The target is the molybdopterin synthase sulfur carrier subunit from Sulfurihydrogenibium, a small ubiquitin-like protein that carries sulfur for building the molybdenum cofactor. The sequence shown may be one domain of it.

Target sequence: MKVKVLYFSQVKDKVGKNEEEIEFEGKTLKDLVDVLVNKYPHIEDILKRSMFAVNESYETMDYNLQDNDIIAIIPPVSGG

The binder is a nanobody, a single antibody domain whose three variable loops (CDRs) usually do most of the gripping. Residues in both chains are numbered sequentially as shown.

Starting binder sequence: EVQLVESGGGLVQAGGSLRLSCVASGIIFGDNGLAWYRQPPGNERDWVATIYKTLTFYADSVKGRFTVSRDNAKNTLYLQMNSLEPEDTATYYCWDDDNEIWGQGTLVTVSS

Backbone model:
């Protein structure tokens, strides 16, 4: 399937992109996260602390993705 | 001299509504990723909502009640908060993801 990933804050800085289309063999949000960790091993720790929103809503790792879903990765940010 | 200034906070009864504004100076929002965060008293700063271009994303606790929007002509980010609950009591902060800057915050208190 193919999805669009939006990167914010520290994740955006480490990946070097605002957004990316990812084509992968998988079904769940966890499957996508595994693909991202393989592609960008250095962001594994920040991804584990991030929230994921799919099509406007926070979702858990077992959420079933569909083609053309949009996933926003919202990492923690420090206050002040 | 880049600043974000939030306004519109105050005291409101449960079930009420408020609209928060965040006005930028020294930058132009454009296509910047923009977000609202909130910090309940004595707690960490929690994500509320994000807008990127025309796309919006919401924390589960506010989805359906809050609407994030922006007016680039006024260089302003908005948060419309409806059906407010006491658990929404917090200082609300504007965040510009591209410039990585915070506003100073505006306090929202929701009484039962």
């Amino acid at each position: 399937m193919k999805v669009k990933v939006l990167y914010f804050s520290q994740v955006k800085d480490k990946v070097g992109k605002n957004e990316e289309e990812i084509e992968f063999e998988g079904k769940t949000l966890k499957d996508l996260v595994d693909v991202l960790v393989n592609k960008y091993p250095h962001i594994e720790d920040i991804l584990k602390r991030s929230m994921f929103a799919v099509n406007e809503s926070y979702e858990t790792m077992d959420y079933n993705l569909q083609d053309n879903d949009i996933i926003a990765i919202i990492p923690p940010v420090s206050g002040g | 001299e880049v600043q974000l200034v939030e306004s519109g906070g105050g005291l409101v009864q449960a079930g009420g509504s408020l609209r928060l504004s965040c006005v930028a100076s020294g930058i132009i929002f454009g296509d910047n990723g923009l977000a609202w965060y909130r910090q309940p008293p004595g707690n960490e700063r929690d994500w509320v909502a994000t807008i990127y271009k025309t796309l919006t994303f919401y924390a589960d606790s506010v989805k359906g009640r809050f609407t994030v929007s922006r007016d680039n002509a006024k260089n302003t980010l908005y948060l419309q908060m409806n059906s407010l609950e006491p658990e929404d009591t917090a200082t609300y902060y504007c965040w510009d993801d591209d410039n990585e800057i915070w506003g100073q915050g505006t306090l929202v208190t929701v009484s039962s």

The site on the target mixes two kinds of surface. One is greasy and lies mostly on strands: L6, F8, M51, A53, I70, A72 and I74, with V77 in a loop nearby. The other is polar or charged: K4 and E19 on strands, K12 and D13 in a helix, and S9, N18, E56, S57 and Y58 in loops. A binder here has to cover the grease and answer the charges. The structures and the binding effects described below are all computed, and no experiment has tested them.

Each variant is built from the working design, which at first is the starting binder. A variant replaces it only when its predicted binding is better.

The first variant is L55P+Y58S, both in CDR2. In the working design, L55 rests against the target's I70, while Y58 hydrogen-bonds through its backbone to the backbone of the target's E56. The consequence for binding is a predicted worsening, so the working design stays. S58 keeps the backbone bond, which doesn't depend on the side chain. P55 loses I70 and only grazes the target's L6, so lost greasy contact may be the reason.

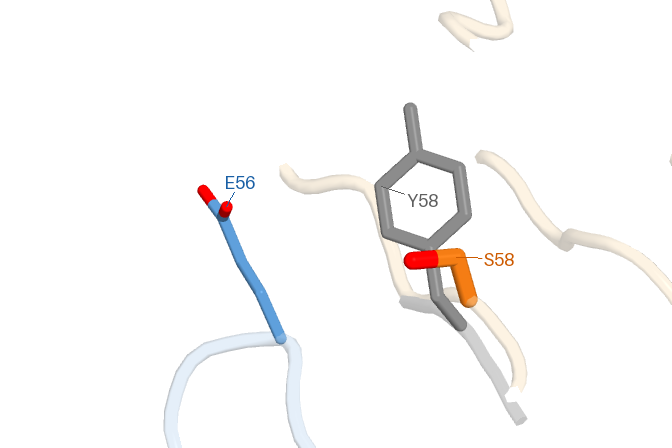
Close-up of the binder's Y58S beside the target's E56, with the old side chain in gray, the new one in orange and the target in blue. These views use one predicted model apiece and draw its polar contacts as dashes; the discussion ignores those that don't recur across predictions.

Next comes T56R+D97W+D98Y. T56, in CDR2, only brushes the target's E56. In CDR3, D97 touches the target's F8, hydrogen-bonds to S9 and forms a salt bridge with K12, which D98 also does. Engagement of the target by this variant is predicted to wane sharply, and the working design is kept. The model gives no reliable placement for the new side chains. A plausible reason is that two negative charges facing the positive K12 are gone.

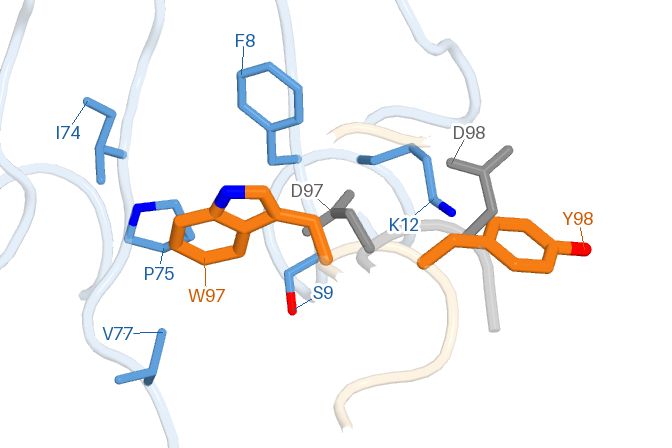
Close-up of D97W and D98Y with the target's F8, S9, K12, I74, P75 and V77.

G33Y+L34Q+E100K changes two CDR1 residues and one in CDR3. G33 grazes the target's F8, L34 has no steady contact, and E100 sits near the target's D13, where like charges repel. Toward the target, this variant is predicted to be the weaker binder, and it is set aside. Y33 now rests on F8, and K100 forms a salt bridge with D13, though close to the like-charged K12. Elsewhere, T50 and D97 lose F8 and R45 loses the target's G79, which may outweigh the gains.

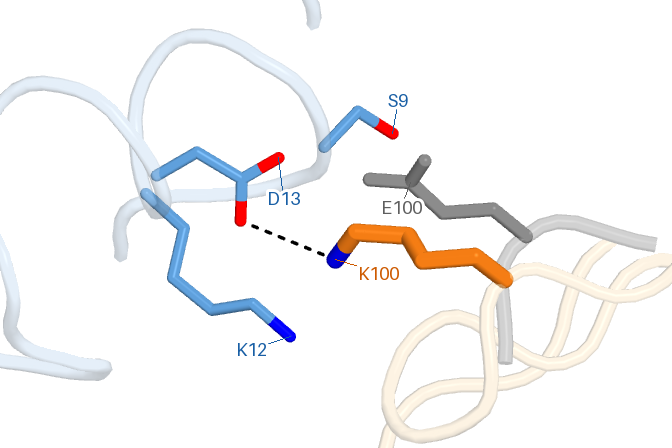
Close-up of E100K with the target's S9, K12 and D13.

The variant F57M+Y58Q+D98Y returns to CDR2 and CDR3. F57 covers the target's L6, A53, E56 and A72, Y58 makes its backbone bond to E56, and D98 pairs with K12. Target binding is predicted to be greatly diminished, so the working design doesn't change. The new contacts can't be read with confidence. The variant gives up both an aromatic ring over a greasy patch and a charge opposite K12, and either loss could contribute.

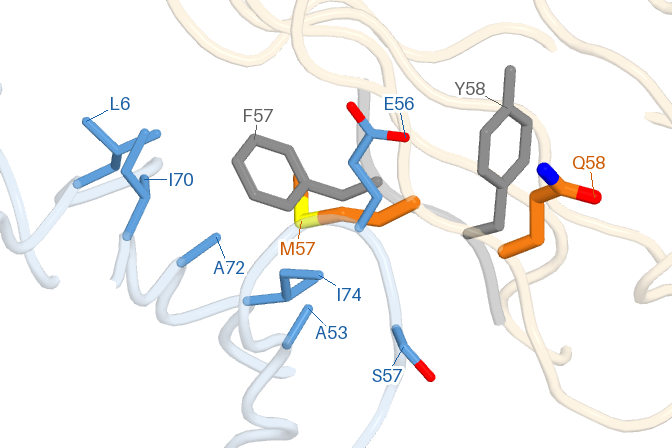
Close-up of F57M and Y58Q with the target's L6, A53, E56, S57, I70, A72 and I74.

Y52F+T56S+W95E follows. Y52, in CDR2, touches the target's L6 and F8 and hydrogen-bonds to E19. T56 grazes E56, and W95, in CDR3, lies against V77. For binding, the predicted consequence is a large loss, and the variant is dropped. Its side chains have no dependable modelled positions. Y52F removes the hydroxyl, and W95E puts a charge where a greasy ring met V77, so a poorer chemical match is a fair inference.

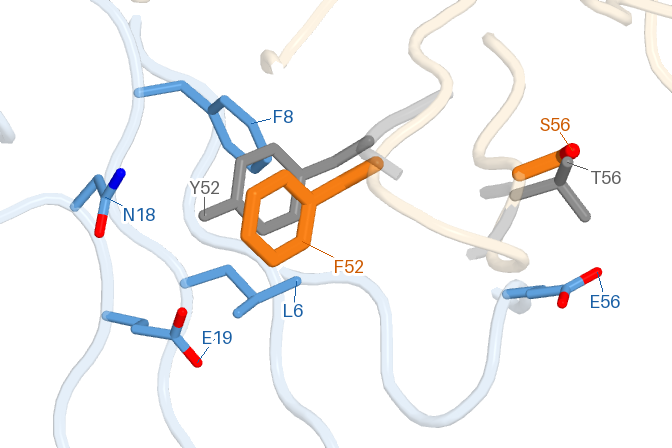
Close-up of Y52F and T56S with the target's L6, F8, N18, E19 and E56.

T50N+Y52F+D98W again includes Y52F. T50, in CDR2, rests on the target's F8, Y52 contacts L6, F8 and E19, and D98 bridges to K12. Engagement of the target is predicted to fall steeply, leaving the working design in place. Once more the model is unsure where the new residues sit. Losing the tyrosine hydroxyl and the aspartate charge together may explain the drop, but the two can't be separated.

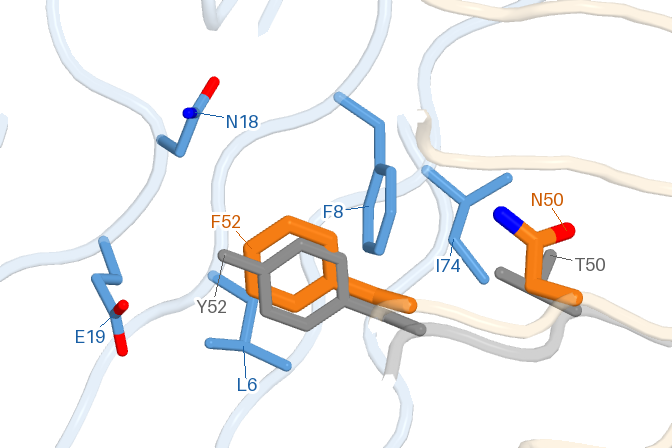
Close-up of Y52F and T50N with the target's L6, F8, N18, E19 and I74.

L55W+E100R pairs a CDR2 mutation with one in CDR3. L55 touches only the target's I70, and E100 faces the like-charged D13. Built from the working design, this variant is predicted to be the stronger binder, and it becomes the new working design. W55 spreads over K4, L6 and I70. R100 forms a salt bridge with D13 and reaches S9, despite lying near K12. A larger greasy surface and a reversed charge both suit their surroundings, though their shares are unknown.

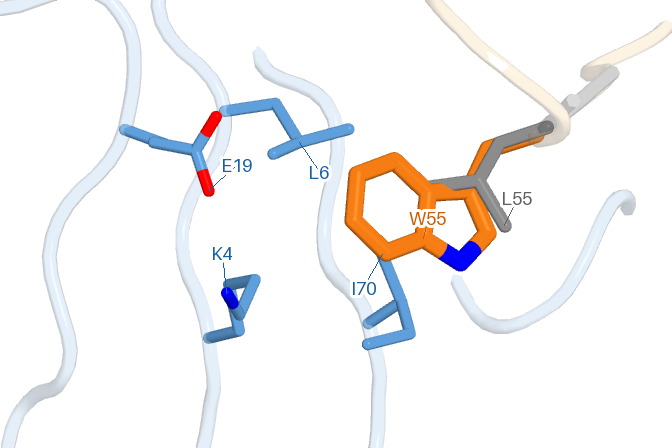
Close-up of L55W with the target's K4, L6, E19 and I70.

T56R+W95I+R100Q is built on that design. T56 now hydrogen-bonds to the target's E56, W95 rests on V77, and R100 holds D13 and S9. Target binding is predicted to diminish, and the working design remains. R56 does gain a salt bridge with E56, but I95 has no steady contact and Q100 only grazes S9. The new charge pair apparently doesn't make up for losing the one at D13 and the contact with V77.

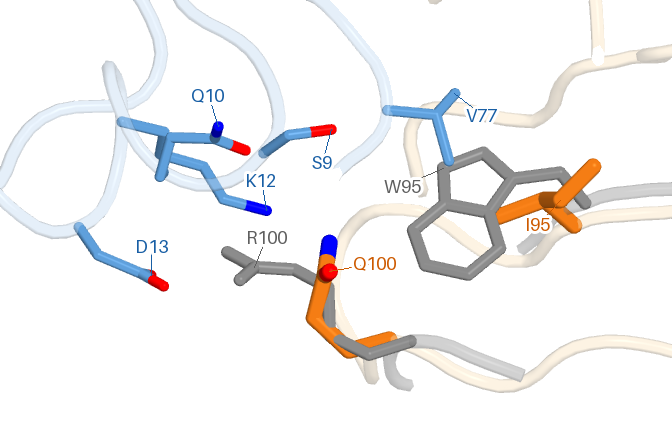
Close-up of R100Q and W95I with the target's S9, Q10, K12, D13 and V77.

W55R+R100D alters the two positions that changed in the working design. W55 covers the target's K4, L6 and I70, and R100 contacts S9 and pairs with D13. The predicted effect on binding is a severe worsening, so this variant isn't carried forward. R55 keeps only I70, and D100 has no steady contact. A negative residue can't pair with the negative D13, which probably accounts for part of the loss.

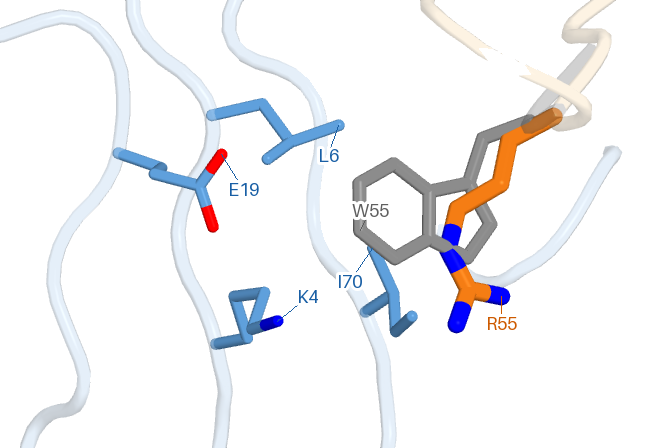
Close-up of W55R with the target's K4, L6, E19 and I70.

In W55M+F57K+W95M, three aromatic residues are replaced. W55 spans the target's K4, L6 and I70, F57 covers L6, A53, E56, I70 and A72, and W95 meets V77. Engagement is predicted to weaken drastically, and the working design stands. The modelled contacts are too uncertain to interpret. Removing three rings from a greasy surface, one of them for a charged lysine, is a likely cause.

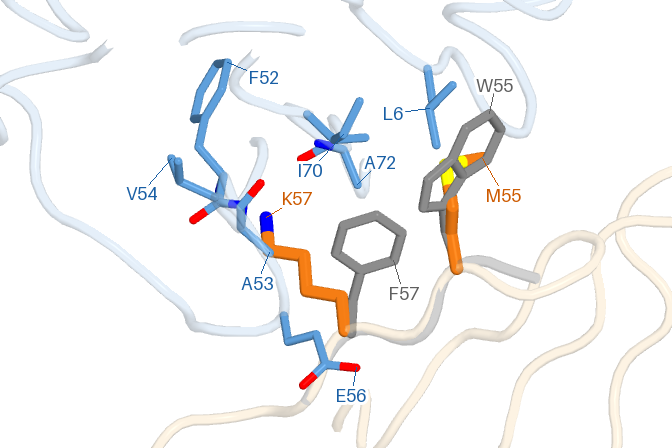
Close-up of W55M and F57K, with the variant laid onto the earlier design's pose, and the target's L6, F52, A53, V54, E56, I70 and A72.

N32G+G33D+F57Y touches CDR1 and CDR2. N32 has no steady contact, G33 grazes the target's F8, and F57 covers the patch just described. This variant is predicted to be the stronger binder by a wide margin, and it becomes the working design. D33 forms a salt bridge with K12, hydrogen-bonds to N18 and rests on F8. Y57 keeps its ring on the patch and also reaches F8 and I74. The new charge pair and wider aromatic contact are plausible reasons, but neither is tested alone.

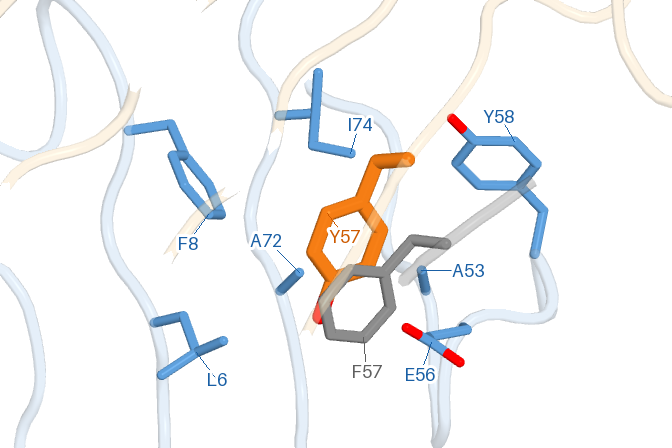
Close-up of F57Y with the target's L6, F8, A53, E56, Y58, A72 and I74.

I28T+F29L+N99H mutates two CDR1 residues and one in CDR3, none with a steady target contact. Target binding is predicted to be preserved, with no clear gain, so the working design is unchanged. The new residues make no steady contact either, which fits the flat result.

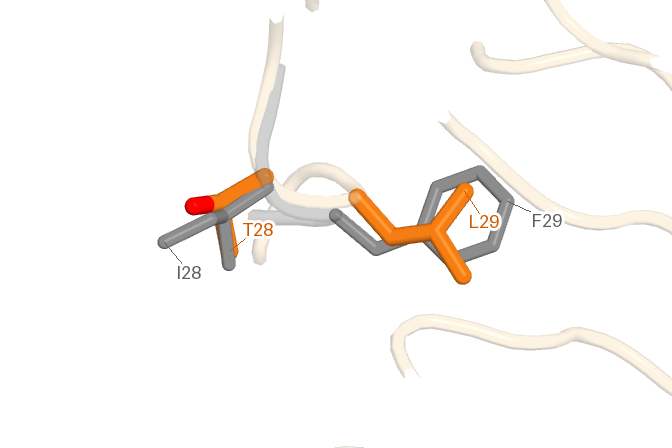
Close-up of I28T and F29L, where no target residue is close enough to be drawn.

I28T+L34Q+R100K brings back I28T. Neither I28 nor L34 steadily touches the target, while R100 holds its salt bridge with D13. The predicted consequence is improved binding, and this variant becomes the working design. K100 keeps the salt bridge, T28 and Q34 remain without steady contact, and D97 now also rests against the target's K12. These small changes don't really explain the gain.

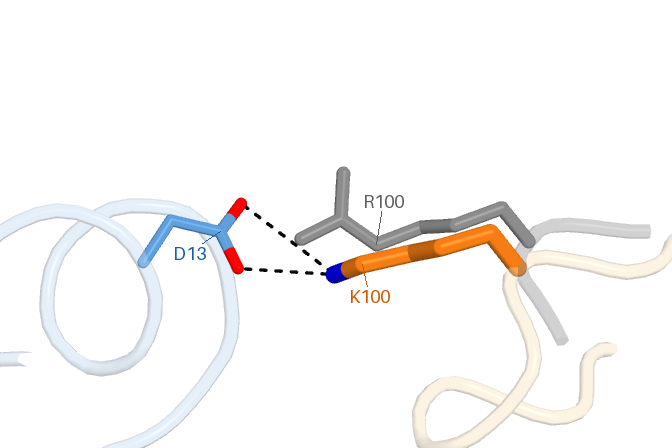
Close-up of R100K with the target's D13.

T50V+T54A+K100R includes the reverse of the last CDR3 mutation. T50 rests on the target's F8, T54 grazes E56, and K100 pairs with D13. Engagement of the target is predicted to wane, and the working design is retained. V50 still meets F8 and R100 still pairs with D13, but A54 has no steady contact, and T56 loses its backbone bond to E56. Other contacts are gained, so the cause stays unclear.

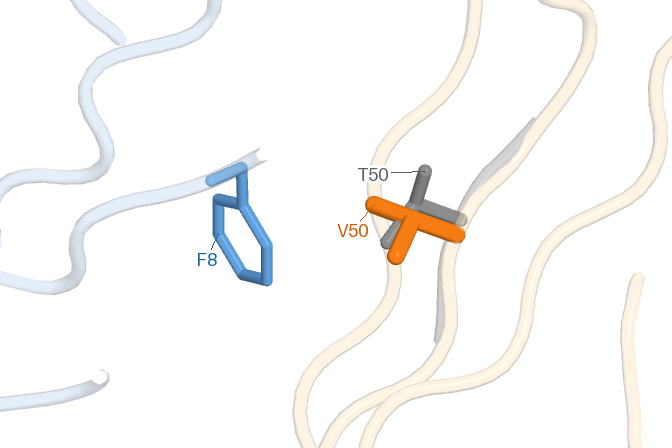
Close-up of T50V with the target's F8.

Y52F+Y57V changes two CDR2 tyrosines. Y52 contacts the target's L6, F8, N18 and E19, with a hydrogen bond to E19, and Y57 covers L6, F8, A53, E56, A72 and I74. Toward the target, this variant is predicted to be much the weaker binder, so the working design holds its place. F52 keeps L6 and F8 but loses the bond to E19, and V57 only grazes A53 and A72. Lost aromatic surface at 57 and lost polarity at 52 are both likely contributors.

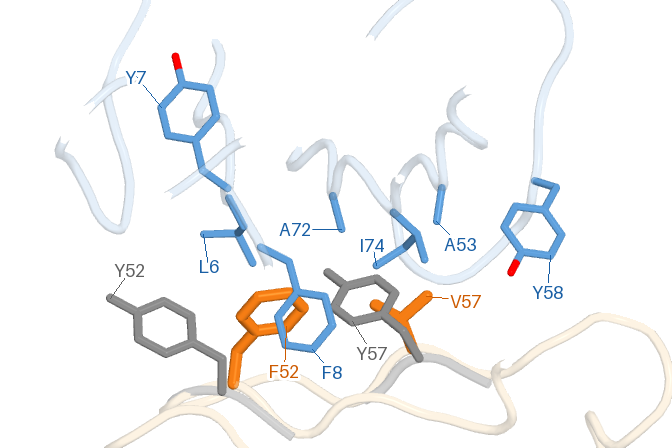
Close-up of Y52F and Y57V with the target's L6, Y7, F8, A53, Y58, A72 and I74.

D33V+T50A+Y57V follows. D33 rests on the target's F8 and pairs with K12, T50 also touches F8, and Y57 covers its broad patch. Target binding is predicted to be strongly diminished, and the variant is rejected. Its contacts can't be placed reliably. Valine has neither aspartate's charge for K12 nor tyrosine's breadth, which may be why.

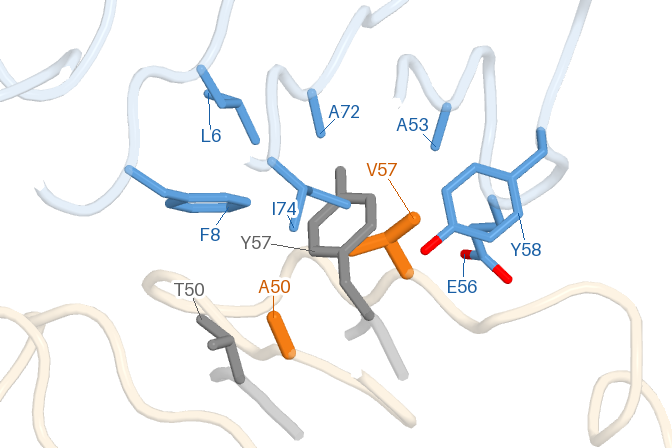
Close-up of Y57V and T50A with the target's L6, F8, A53, E56, Y58, A72 and I74.

W55I+Y57H+D97Y spans CDR2 and CDR3. W55 touches the target's L6, E56 and I70, Y57 covers the neighboring patch, and D97 pairs with K12. Binding is predicted to worsen greatly, and the working design stays as it is. The model again offers no trustworthy contacts. Smaller side chains at 55 and 57 and a lost charge at 97 are all possible reasons.

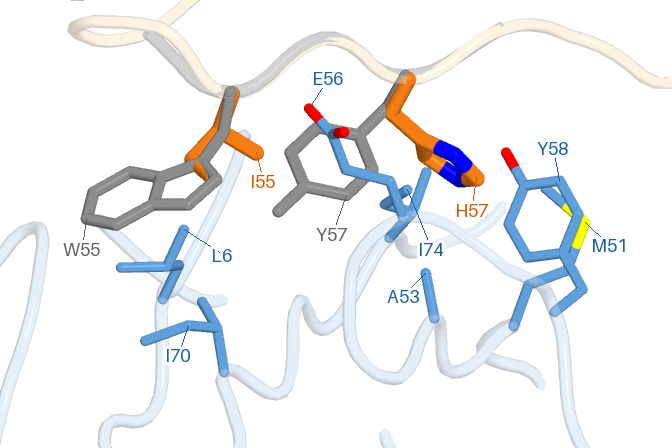
Close-up of Y57H and W55I, with the variant laid onto the earlier design's pose, and the target's L6, M51, A53, E56, Y58, I70 and I74.

The overall best is therefore the working design that I28T+L34Q+R100K produced. It differs from the start by I28T, N32G, G33D, L34Q, L55W, F57Y and E100K, and is predicted to bind far more strongly.

Final binder sequence: EVQLVESGGGLVQAGGSLRLSCVASGITFGDGDQAWYRQPPGNERDWVATIYKTWTYYADSVKGRFTVSRDNAKNTLYLQMNSLEPEDTATYYCWDDDNKIWGQGTLVTVSS

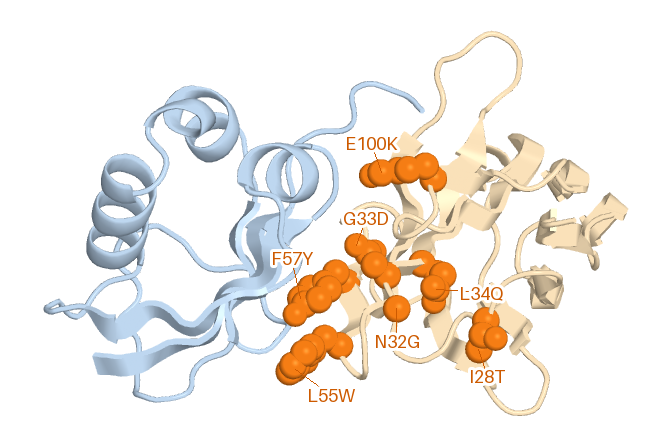
The whole final complex, with the target in pale blue, the binder in pale orange and the side chains that differ from the start as orange spheres.

What the predictions favor is a binder that covers the greasy strands with aromatic rings and meets each charge with its opposite. At 57, tyrosine does best, and every variant with methionine, lysine, valine or histidine there fares far worse. At 55, tryptophan appears in the gains, while proline, arginine, methionine and isoleucine appear only in losses. Y52 seems worth keeping for its hydrogen bond to the target's E19 as well as its ring, and W95 for its greasy surface near V77. All these mutations came with others, so the evidence for each position is suggestive, not isolated.

Among the charges, D33, D97 and D98 face the target's K12, and replacing any of them with an uncharged residue accompanies a loss. Position 100 favors a positive side chain opposite D13; glutamine and aspartate do poorly there, and the choice between lysine and arginine is less certain. That charge isn't enough alone, since E100K also appears in a weaker variant. T50 is best left alone, as asparagine, valine and alanine all accompany losses. The main things to avoid are shrinking the rings at 55 and 57, placing a charge on the greasy patch, and setting like charges against K12 or D13.